Substitutions in a minibinder against a bacterial peptidase C39-like protein

The target is a bacterial peptidase C39-like domain-containing protein, and the binder is an 85-residue minibinder. All structures and binding effects here are computed, not measured.

Target sequence: MTQIKYVSKRNYSDKKPWLQFGAPNRNEYEKWSPEVCGICCLKMIGDAYGFTSNTSLYQLAMECKQKGGFKELPTGEIQGVFHKPLLDLARSYGLDGNIESNLDLEKITAALQNDRFVILSLDKSKVDPRLKGGHLVLVHAYESASETFLINDPEPILAEDGQNVEIDFNRLEKISNKKGLIIWQGEKI

Starting binder: DPLRRLLAAVAAQRPRSLGAERRRVKEKLVFLLLDDDDDEEDNARDAAYVADFVGSISAEAVASAVASGKESYTEDERMRLLDQL

Predicted structure:
Amino acid sequence: MTQIKYVSKRNYSDKKPWLQFGAPNRNEYEKWSPEVCGICCLKMIGDAYGFTSNTSLYQLAMECKQKGGFKELPTGEIQGVFHKPLLDLARSYGLDGNIESNLDLEKITAALQNDRFVILSLDKSKVDPRLKGGHLVLVHAYESASETFLINDPEPILAEDGQNVEIDFNRLEKISNKKGLIIWQGEKI
Amino acid sequence: DPLRRLLAAVAAQRPRSLGAERRRVKEKLVFLLLDDDDDEEDNARDAAYVADFVGSISAEAVASAVASGKESYTEDERMRLLDQL
């Protein structure tokens, strides 16, 4: 079953969003929820296979942190998610994958055609010049007739709604950092 | 109506703001107007965030508008006002 159920970083209408996020309190939720775009992408993939269905975003983030996925600076800034620890986390849940540093659209299309998923880094400044840095999204389908990708954006910057955003080849090429992860179901046993 | 004026001021900033900023300010307003577990530090930080988003009002003015809104409207009415953002 490869159908993807959308996961976003936050429920902005929830009175107590830390409960669903799995954080112990509001402070931990506010500290970590801005940092979990890659964790959301992993959870969407893991949930499609039933591997992460009972595992909160906070638990996944803390496990990733234990694997070196995030670095807290003395200023309080959190750097991450780093791709190697994210892959290690994926593998600990029965997934497998590769880290890609030259992830062009042909590689993305080939991965999707082979029942794989792509966690892709975007350059936010090419989506909106007021934004800075990278942003991880899930590329989960390719529609060959329209030559468009389907993207789940855990903190929407591509459209108002982050679920199943359609983006054509030309736009995706312009905003991609050409790096990320290709993820698939791991070998059993 | 202090709450309605606050919400109108928030709405006036939306065309210039980033989507993440709009969602965050709505989250802070939900905490201020709908969450009955009041923590003074949390409320002060939330009010400061909303004031910074608007840019033309103080955190104290935000807090005052929130208090007035809780006095003037039921929770359901406040929820409906927030949904219009």

The binder lies against the target mainly through helix 2. From that helix, Arg23 pairs with target Glu155, Glu27 pairs with target Arg10, and Phe31 rests on target Pro17, Trp18 and Arg26. The preceding loop meets target Arg130 and Leu131, while binder Asp46 and Glu75 form salt bridges to target Arg26 and Lys15, respectively. Each design modifies the baseline, the best binder so far, and is compared with it.

The first design changes Ser17 to Asp, Phe31 to Glu and Asp42 to Tyr. Loop residue Ser17 grazes target Arg130, Phe31 covers the target's Pro17 and Trp18 patch, and Asp42 in helix 3 brushes target Arg26 and Asn27. Predicted affinity falls sharply, and no reliable pose emerges. Putting a charge where a ring covers nonpolar surface is a plausible cause, though the substitutions cannot be separated.

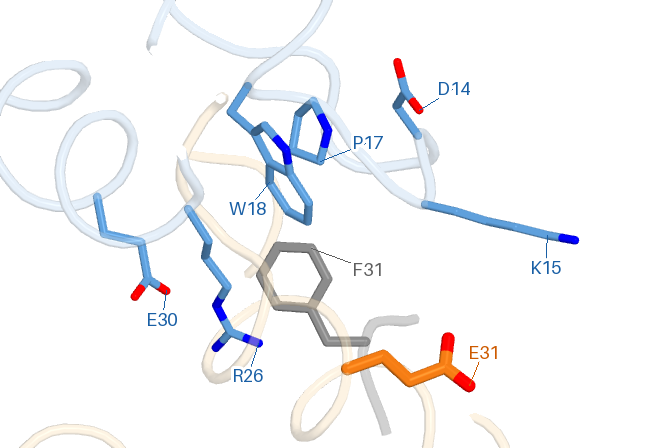
Phe31 to Glu, overlaid on the earlier pose near target Pro17, Trp18 and Arg26, with the old side chain gray, the new one orange and target residues blue. Dashes in these pictures mark polar contacts in a single prediction; the text goes by what most predictions agree on, which may be fewer bonds.

Next come Arg23 to Lys and Asp35 to Tyr. Besides its salt bridge, Arg23 lies against target Tyr12 and Pro156 and hydrogen-bonds to the Pro156 backbone. Asp35, in the loop after helix 2, skims target Lys15, Lys16 and Trp18. Computed binding goes down steeply, with the binder's placement uncertain. Lysine keeps the charge but may be unable to stack and hydrogen-bond as arginine's flat guanidinium group does.

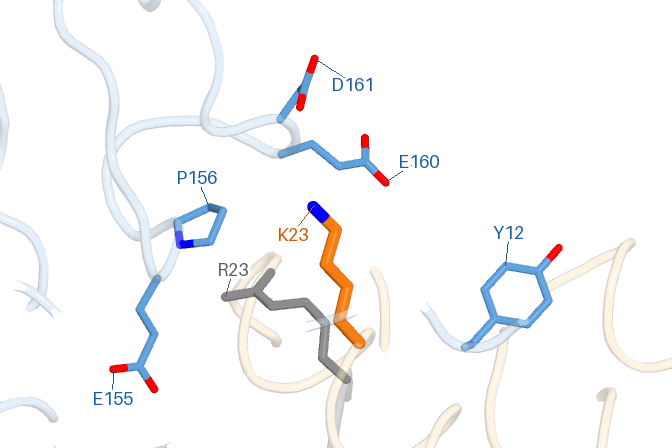
Arg23 to Lys, with target Tyr12, Glu155 and Pro156.

Another design pairs Leu18 to Thr with Ala20 to Pro. Leu18 rests on target Arg130 and Leu131, and Ala20, early in helix 2, hardly reaches target Glu155. Predicted affinity rises. Thr18 keeps the leucine's partners, Pro20 packs against target Leu131 and Ile157, and binder Pro15 and Ser17 gain backbone hydrogen bonds to target Arg130. Proline is often comfortable at the start of a helix, and the pair may steady the loop while adding nonpolar contact. This becomes the baseline.

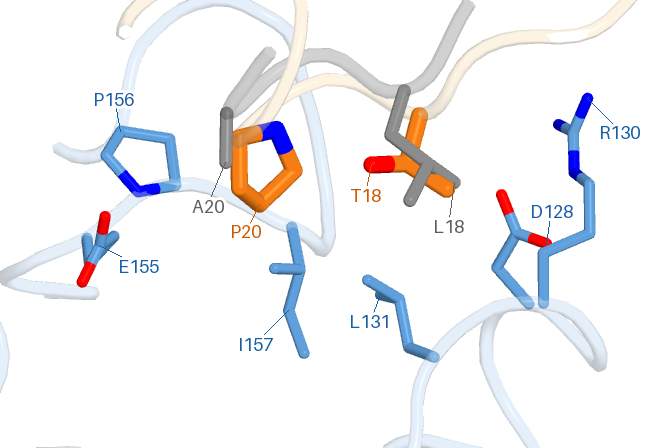
Leu18 to Thr and Ala20 to Pro, with target Arg130, Leu131 and Ile157.

Phe31 to Arg is then combined with Arg45 to Thr. Phe31 still sits on target Pro17, Trp18 and Arg26, and Arg45 in helix 3 lies close to the like charge of that same arginine. Predicted affinity is much lower, and the model finds no convincing pose. Any repulsion relieved at position 45 may simply return at position 31, without the ring's packing.

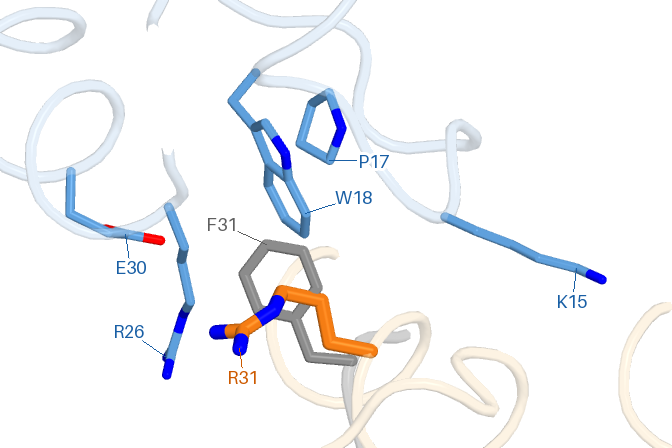
Phe31 to Arg, with target Pro17, Trp18 and Arg26.

The next substitutions are Pro15 to Ala, Ser17 to Ala and Glu27 to Val. The two loop residues bond to target Arg130 through the backbone, while Glu27 packs against and hydrogen-bonds to target Tyr29. Computed binding goes far down, leaving no dependable pose. Valine cannot make a side-chain hydrogen bond, and losing the proline may loosen the loop.

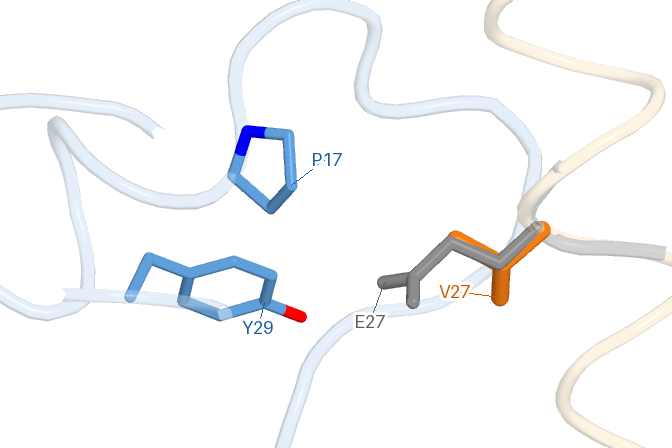
Glu27 to Val, overlaid on the earlier pose near target Pro17 and Tyr29.

Glu27 to Val appears again, now with Val30 to Asp. Glu27 engages target Tyr29, and Val30, a turn further along helix 2, lightly contacts target Tyr12, Asp14 and Lys15. Predicted affinity falls heavily, and the pose is unresolved. The repeat casts suspicion on Val27, although Asp30 could also be repelled by target Asp14.

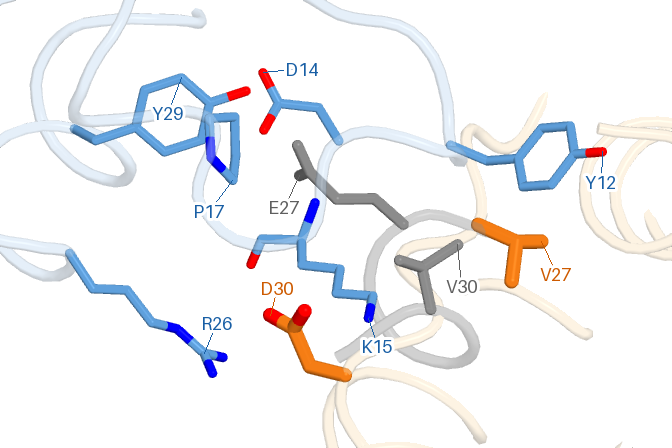
Glu27 to Val and Val30 to Asp, overlaid on the earlier pose near target Tyr12, Asp14, Lys15 and Tyr29.

A further design makes Thr18 to Val, Phe31 to Asn and Asp42 to Asn. Thr18 touches target Arg130 and Leu131, Phe31 spans target Pro17, Trp18 and Arg26, and Asp42 leans on that arginine too. Predicted affinity is far lower. Val18 and Asn42 keep their partners, but Asn31 reaches only target Arg26, and binder Pro15 loses its bond to target Arg130. The small amide probably leaves the nonpolar patch uncovered.

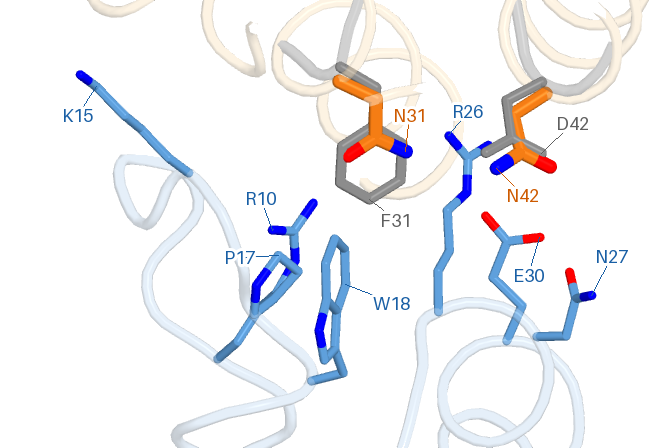
Phe31 to Asn and Asp42 to Asn, with target Pro17, Trp18, Arg26 and Asn27.

Pro15 to Gln, Lys26 to Met and Asp46 to Trp are tested together. Pro15 bonds to target Arg130, Lys26 in helix 2 lies on target Tyr12, and Asp46 in helix 3 pairs with target Arg26 close to target Glu30. Computed binding goes down a long way, without a trustworthy pose. Trading a salt bridge for a bulky ring is one possible reason, but all three positions contact the target.

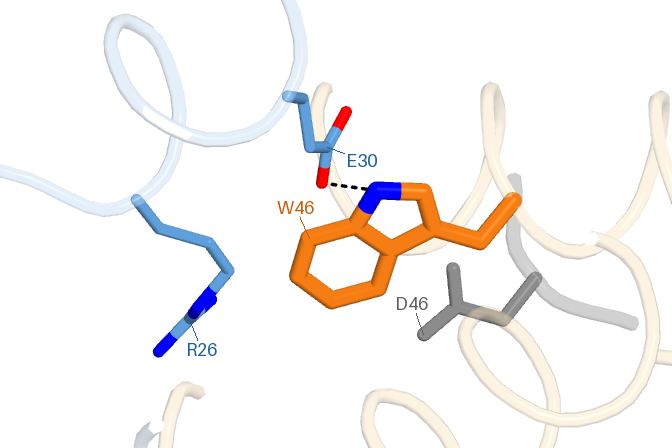
Asp46 to Trp, with target Arg26 and Glu30.

Glu27 to Gln and Phe31 to His alter the residues that face target Tyr29 and the target's Pro17 and Trp18 patch, respectively. Predicted affinity falls steeply, and no clear pose remains. Both replacements roughly preserve shape, which suggests that the charge of Glu27, the nonpolar face of Phe31, or both matter.

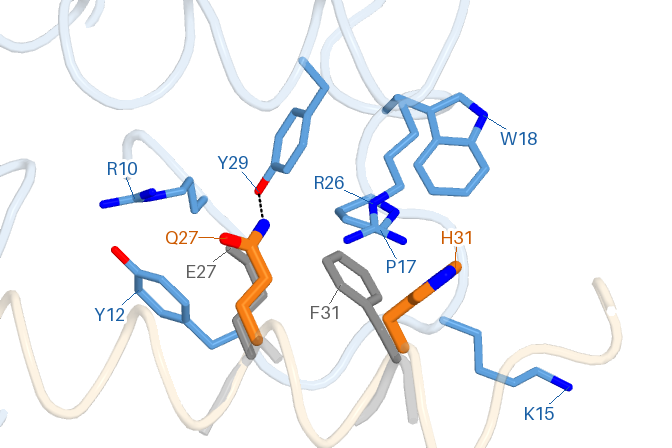
Glu27 to Gln and Phe31 to His, with target Arg10, Pro17, Trp18 and Tyr29.

The following design carries Pro20 to Tyr, Val30 to Arg and Phe31 to Trp. Pro20 packs against target Leu131 and Ile157, Val30 grazes target Tyr12, Asp14 and Lys15, and Phe31 occupies its usual patch. Predicted affinity is lower. Tyr20 lies on target Glu155 instead, and Arg30 bonds to the target's Tyr12 backbone and touches its Ser13. Trp31 bonds to the target's Lys15 backbone and meets its Pro17, Arg26, Tyr29 and Glu30, but not its Trp18. Binder Glu27 stops packing on target Tyr29. The new hydrogen bonds apparently do not repay the displaced packing.

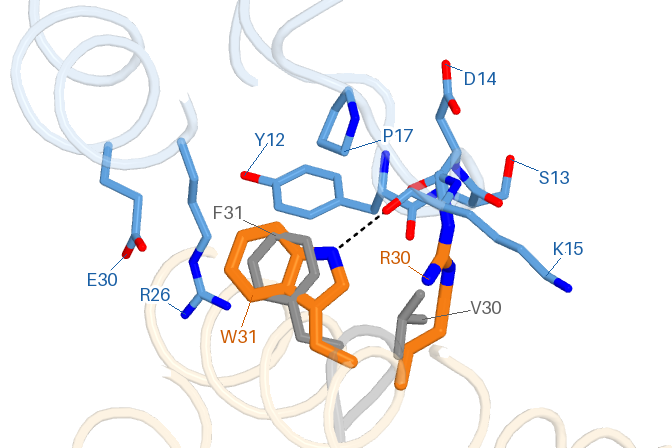
Phe31 to Trp and Val30 to Arg, with target Tyr12, Ser13, Lys15, Pro17 and Arg26.

Asp46 to Glu comes with Met79 to Gly. Asp46 bridges to target Arg26 beside target Glu30, whereas Met79 in helix 5 has no lasting target contact. Computed binding goes down markedly, and the binder has no settled placement. A longer acid may fit poorly between those opposite charges, or glycine may weaken helix 5.

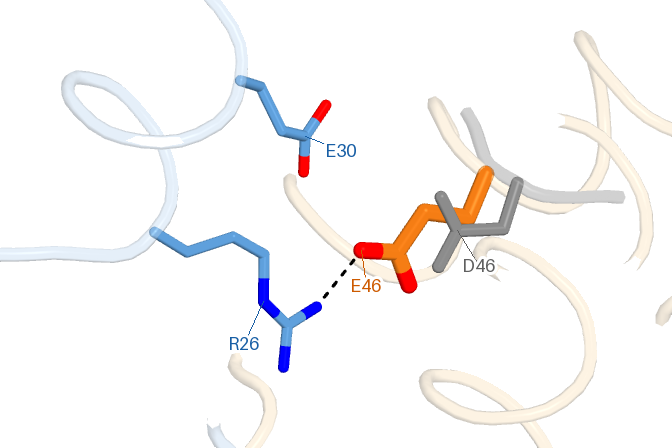
Asp46 to Glu, with target Arg26 and Glu30.

Next are Ser17 to Trp, Thr18 to Phe and Leu34 to Trp. Ser17 and Thr18 hold the loop against target Arg130, with Thr18 also on target Leu131, and Leu34 in helix 2 touches target Lys15. Predicted affinity falls. Trp17 only skims target Arg130, Phe18 moves to target Ile157, and Trp34 spreads over target Lys15, Lys16 and Trp18. Binder Arg16 gains a backbone bond to target Arg130, and binder Arg22 a salt bridge to target Glu160. Despite these additions, the large rings seem to shift the loop into a poorer fit.

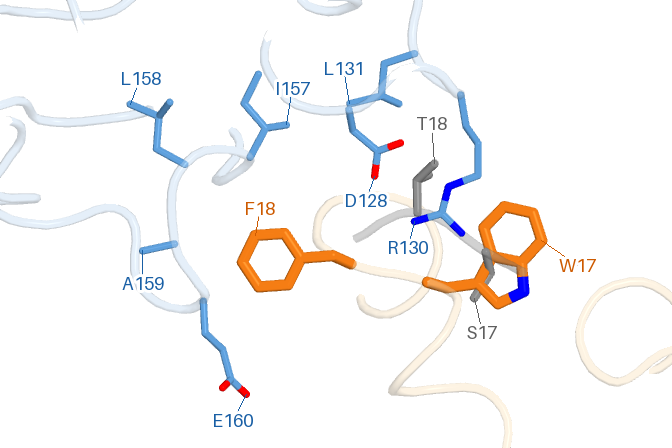
Thr18 to Phe and Ser17 to Trp, with target Arg130, Leu131, Ile157 and Glu160.

Asp35 to Tyr returns alongside Glu75 to Asp. Asp35 brushes target Lys15, Lys16 and Trp18, and Glu75 in helix 5 pairs with that Lys15. Computed binding goes down. Tyr35 packs against target Lys16 and Trp18 and Asp75 keeps the salt bridge, so the contacts do not explain the decline. That a pose survives with Tyr35 hints that Arg23 to Lys was the more damaging substitution earlier.

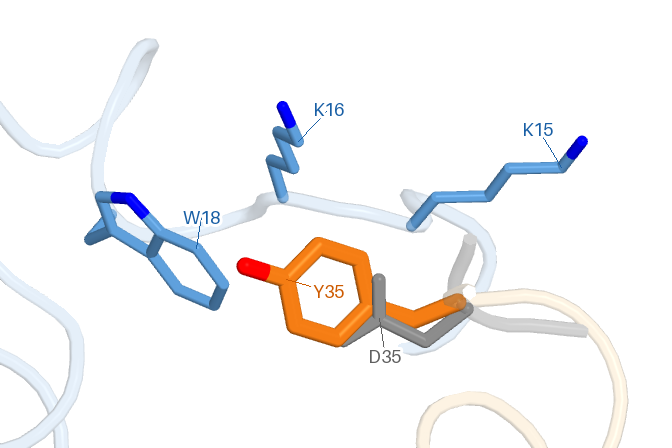
Asp35 to Tyr, with target Lys15, Lys16 and Trp18.

Another design combines Arg24 to Asp, Asp42 to Met and Asn43 to Arg. Arg24 in helix 2 has no steady contact now, though it began near the like charge of target Arg10. In helix 3, Asp42 rests on target Arg26 and Asn43 makes no regular contact. Predicted affinity is higher. Asp24 forms a salt bridge with target Arg10, Met42 stays on target Arg26, Arg43 remains unengaged, and binder Arg22 pairs with target Glu160. The charge reversal is the most evident explanation, though it is not tested alone. All three substitutions join the baseline.

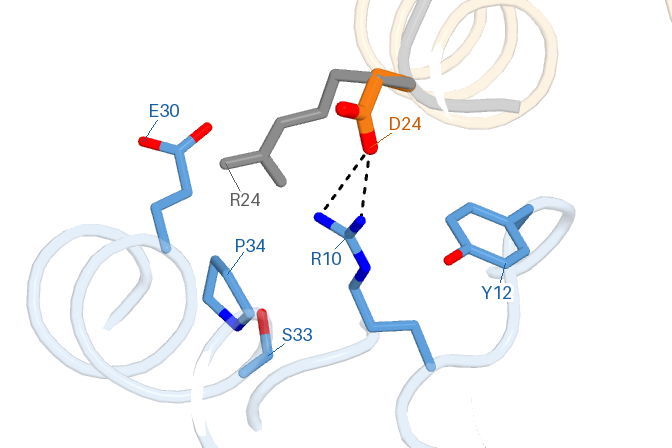
Arg24 to Asp, with target Arg10 and Tyr12.

Asp35 to Ser, Thr74 to Ser and Met79 to Arg follow. Asp35 lightly touches target Lys15, Lys16 and Trp18, while neither Thr74, in the loop before helix 5, nor Met79 holds a contact. Computed binding goes up. Arg79 hydrogen-bonds to the target's Ser13 backbone, Ser35 just grazes target Lys15, and Ser74 stays clear. Binder Phe31 adds packing on target Lys15, and binder Arg45 bonds to target Asn27. Arginine's reach may give helix 5 another anchor, though the gain belongs to the set, which is carried forward.

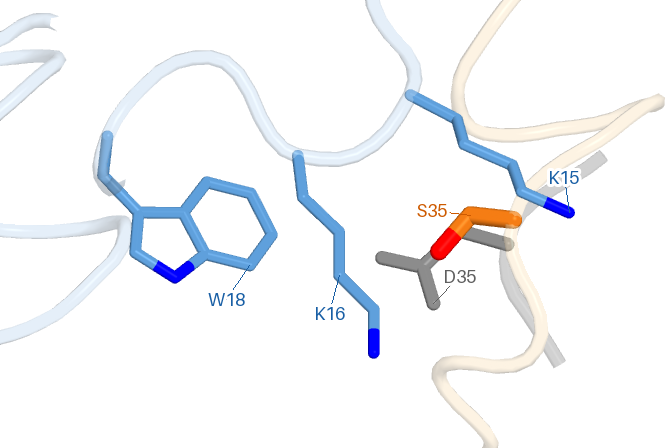
Asp35 to Ser, with target Lys15, Lys16 and Trp18.

Phe31 to Tyr is then joined by Arg45 to Tyr and Asp46 to Asn. Phe31 packs against target Lys15, Pro17, Trp18 and Arg26. Arg45 bonds to target Asn27 and pairs with target Glu30, while Asp46 pairs with target Arg26. Predicted affinity falls sharply, with no credible pose. Helix 3 gives up its salt-bridging charges, and the added hydroxyl at position 31 may not fit.

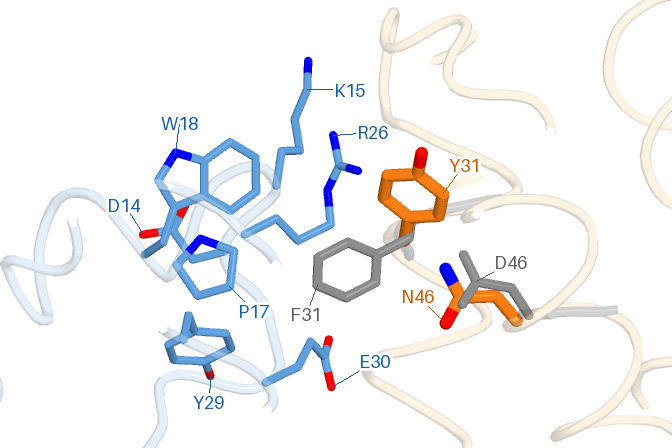
Phe31 to Tyr and Asp46 to Asn, with target Pro17, Trp18, Arg26 and Glu30.

The best design overall carries Leu18 to Thr, Ala20 to Pro, Arg24 to Asp, Asp35 to Ser, Asp42 to Met, Asn43 to Arg, Thr74 to Ser and Met79 to Arg. Its predicted affinity is much higher than the starting binder's, and its interface is confidently modelled.

Final binder: DPLRRLLAAVAAQRPRSTGPERRDVKEKLVFLLLSDDDDEEMRARDAAYVADFVGSISAEAVASAVASGKESYSEDERRRLLDQL

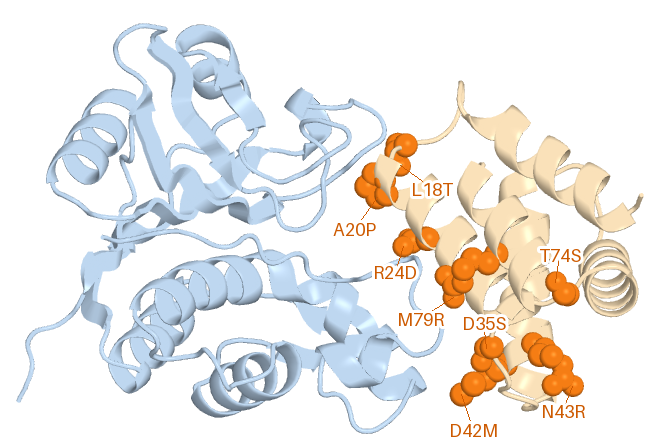
The whole final complex, with the target pale blue, the binder pale orange and side chains that differ from the start as orange spheres.

Although no substitution is tested alone, the predictions favor a helix 2 that keeps Phe31 on target Lys15, Pro17, Trp18 and Arg26, and Arg23 against target Tyr12 and Pro156. They favor acids at binder positions 24 and 27 facing target Arg10, with Glu27 also bonding to target Tyr29. Nearby, compact Thr18 and Pro20 suit the target surface around Leu131 and Ile157, with the binder's loop backbone bonded to target Arg130.

Around this core, the favored pattern is complementary charge: binder Asp46 with target Arg26, binder Lys28 and Arg45 with target Glu30, and binder Glu75 with target Lys15, plus binder Arg79 reaching the target's Ser13 backbone. The predictions argue against large rings at binder positions 17, 18 and 20, and against replacing Arg23, Glu27, Phe31 or Asp46, since even designs with close chemical relatives there lose much predicted affinity.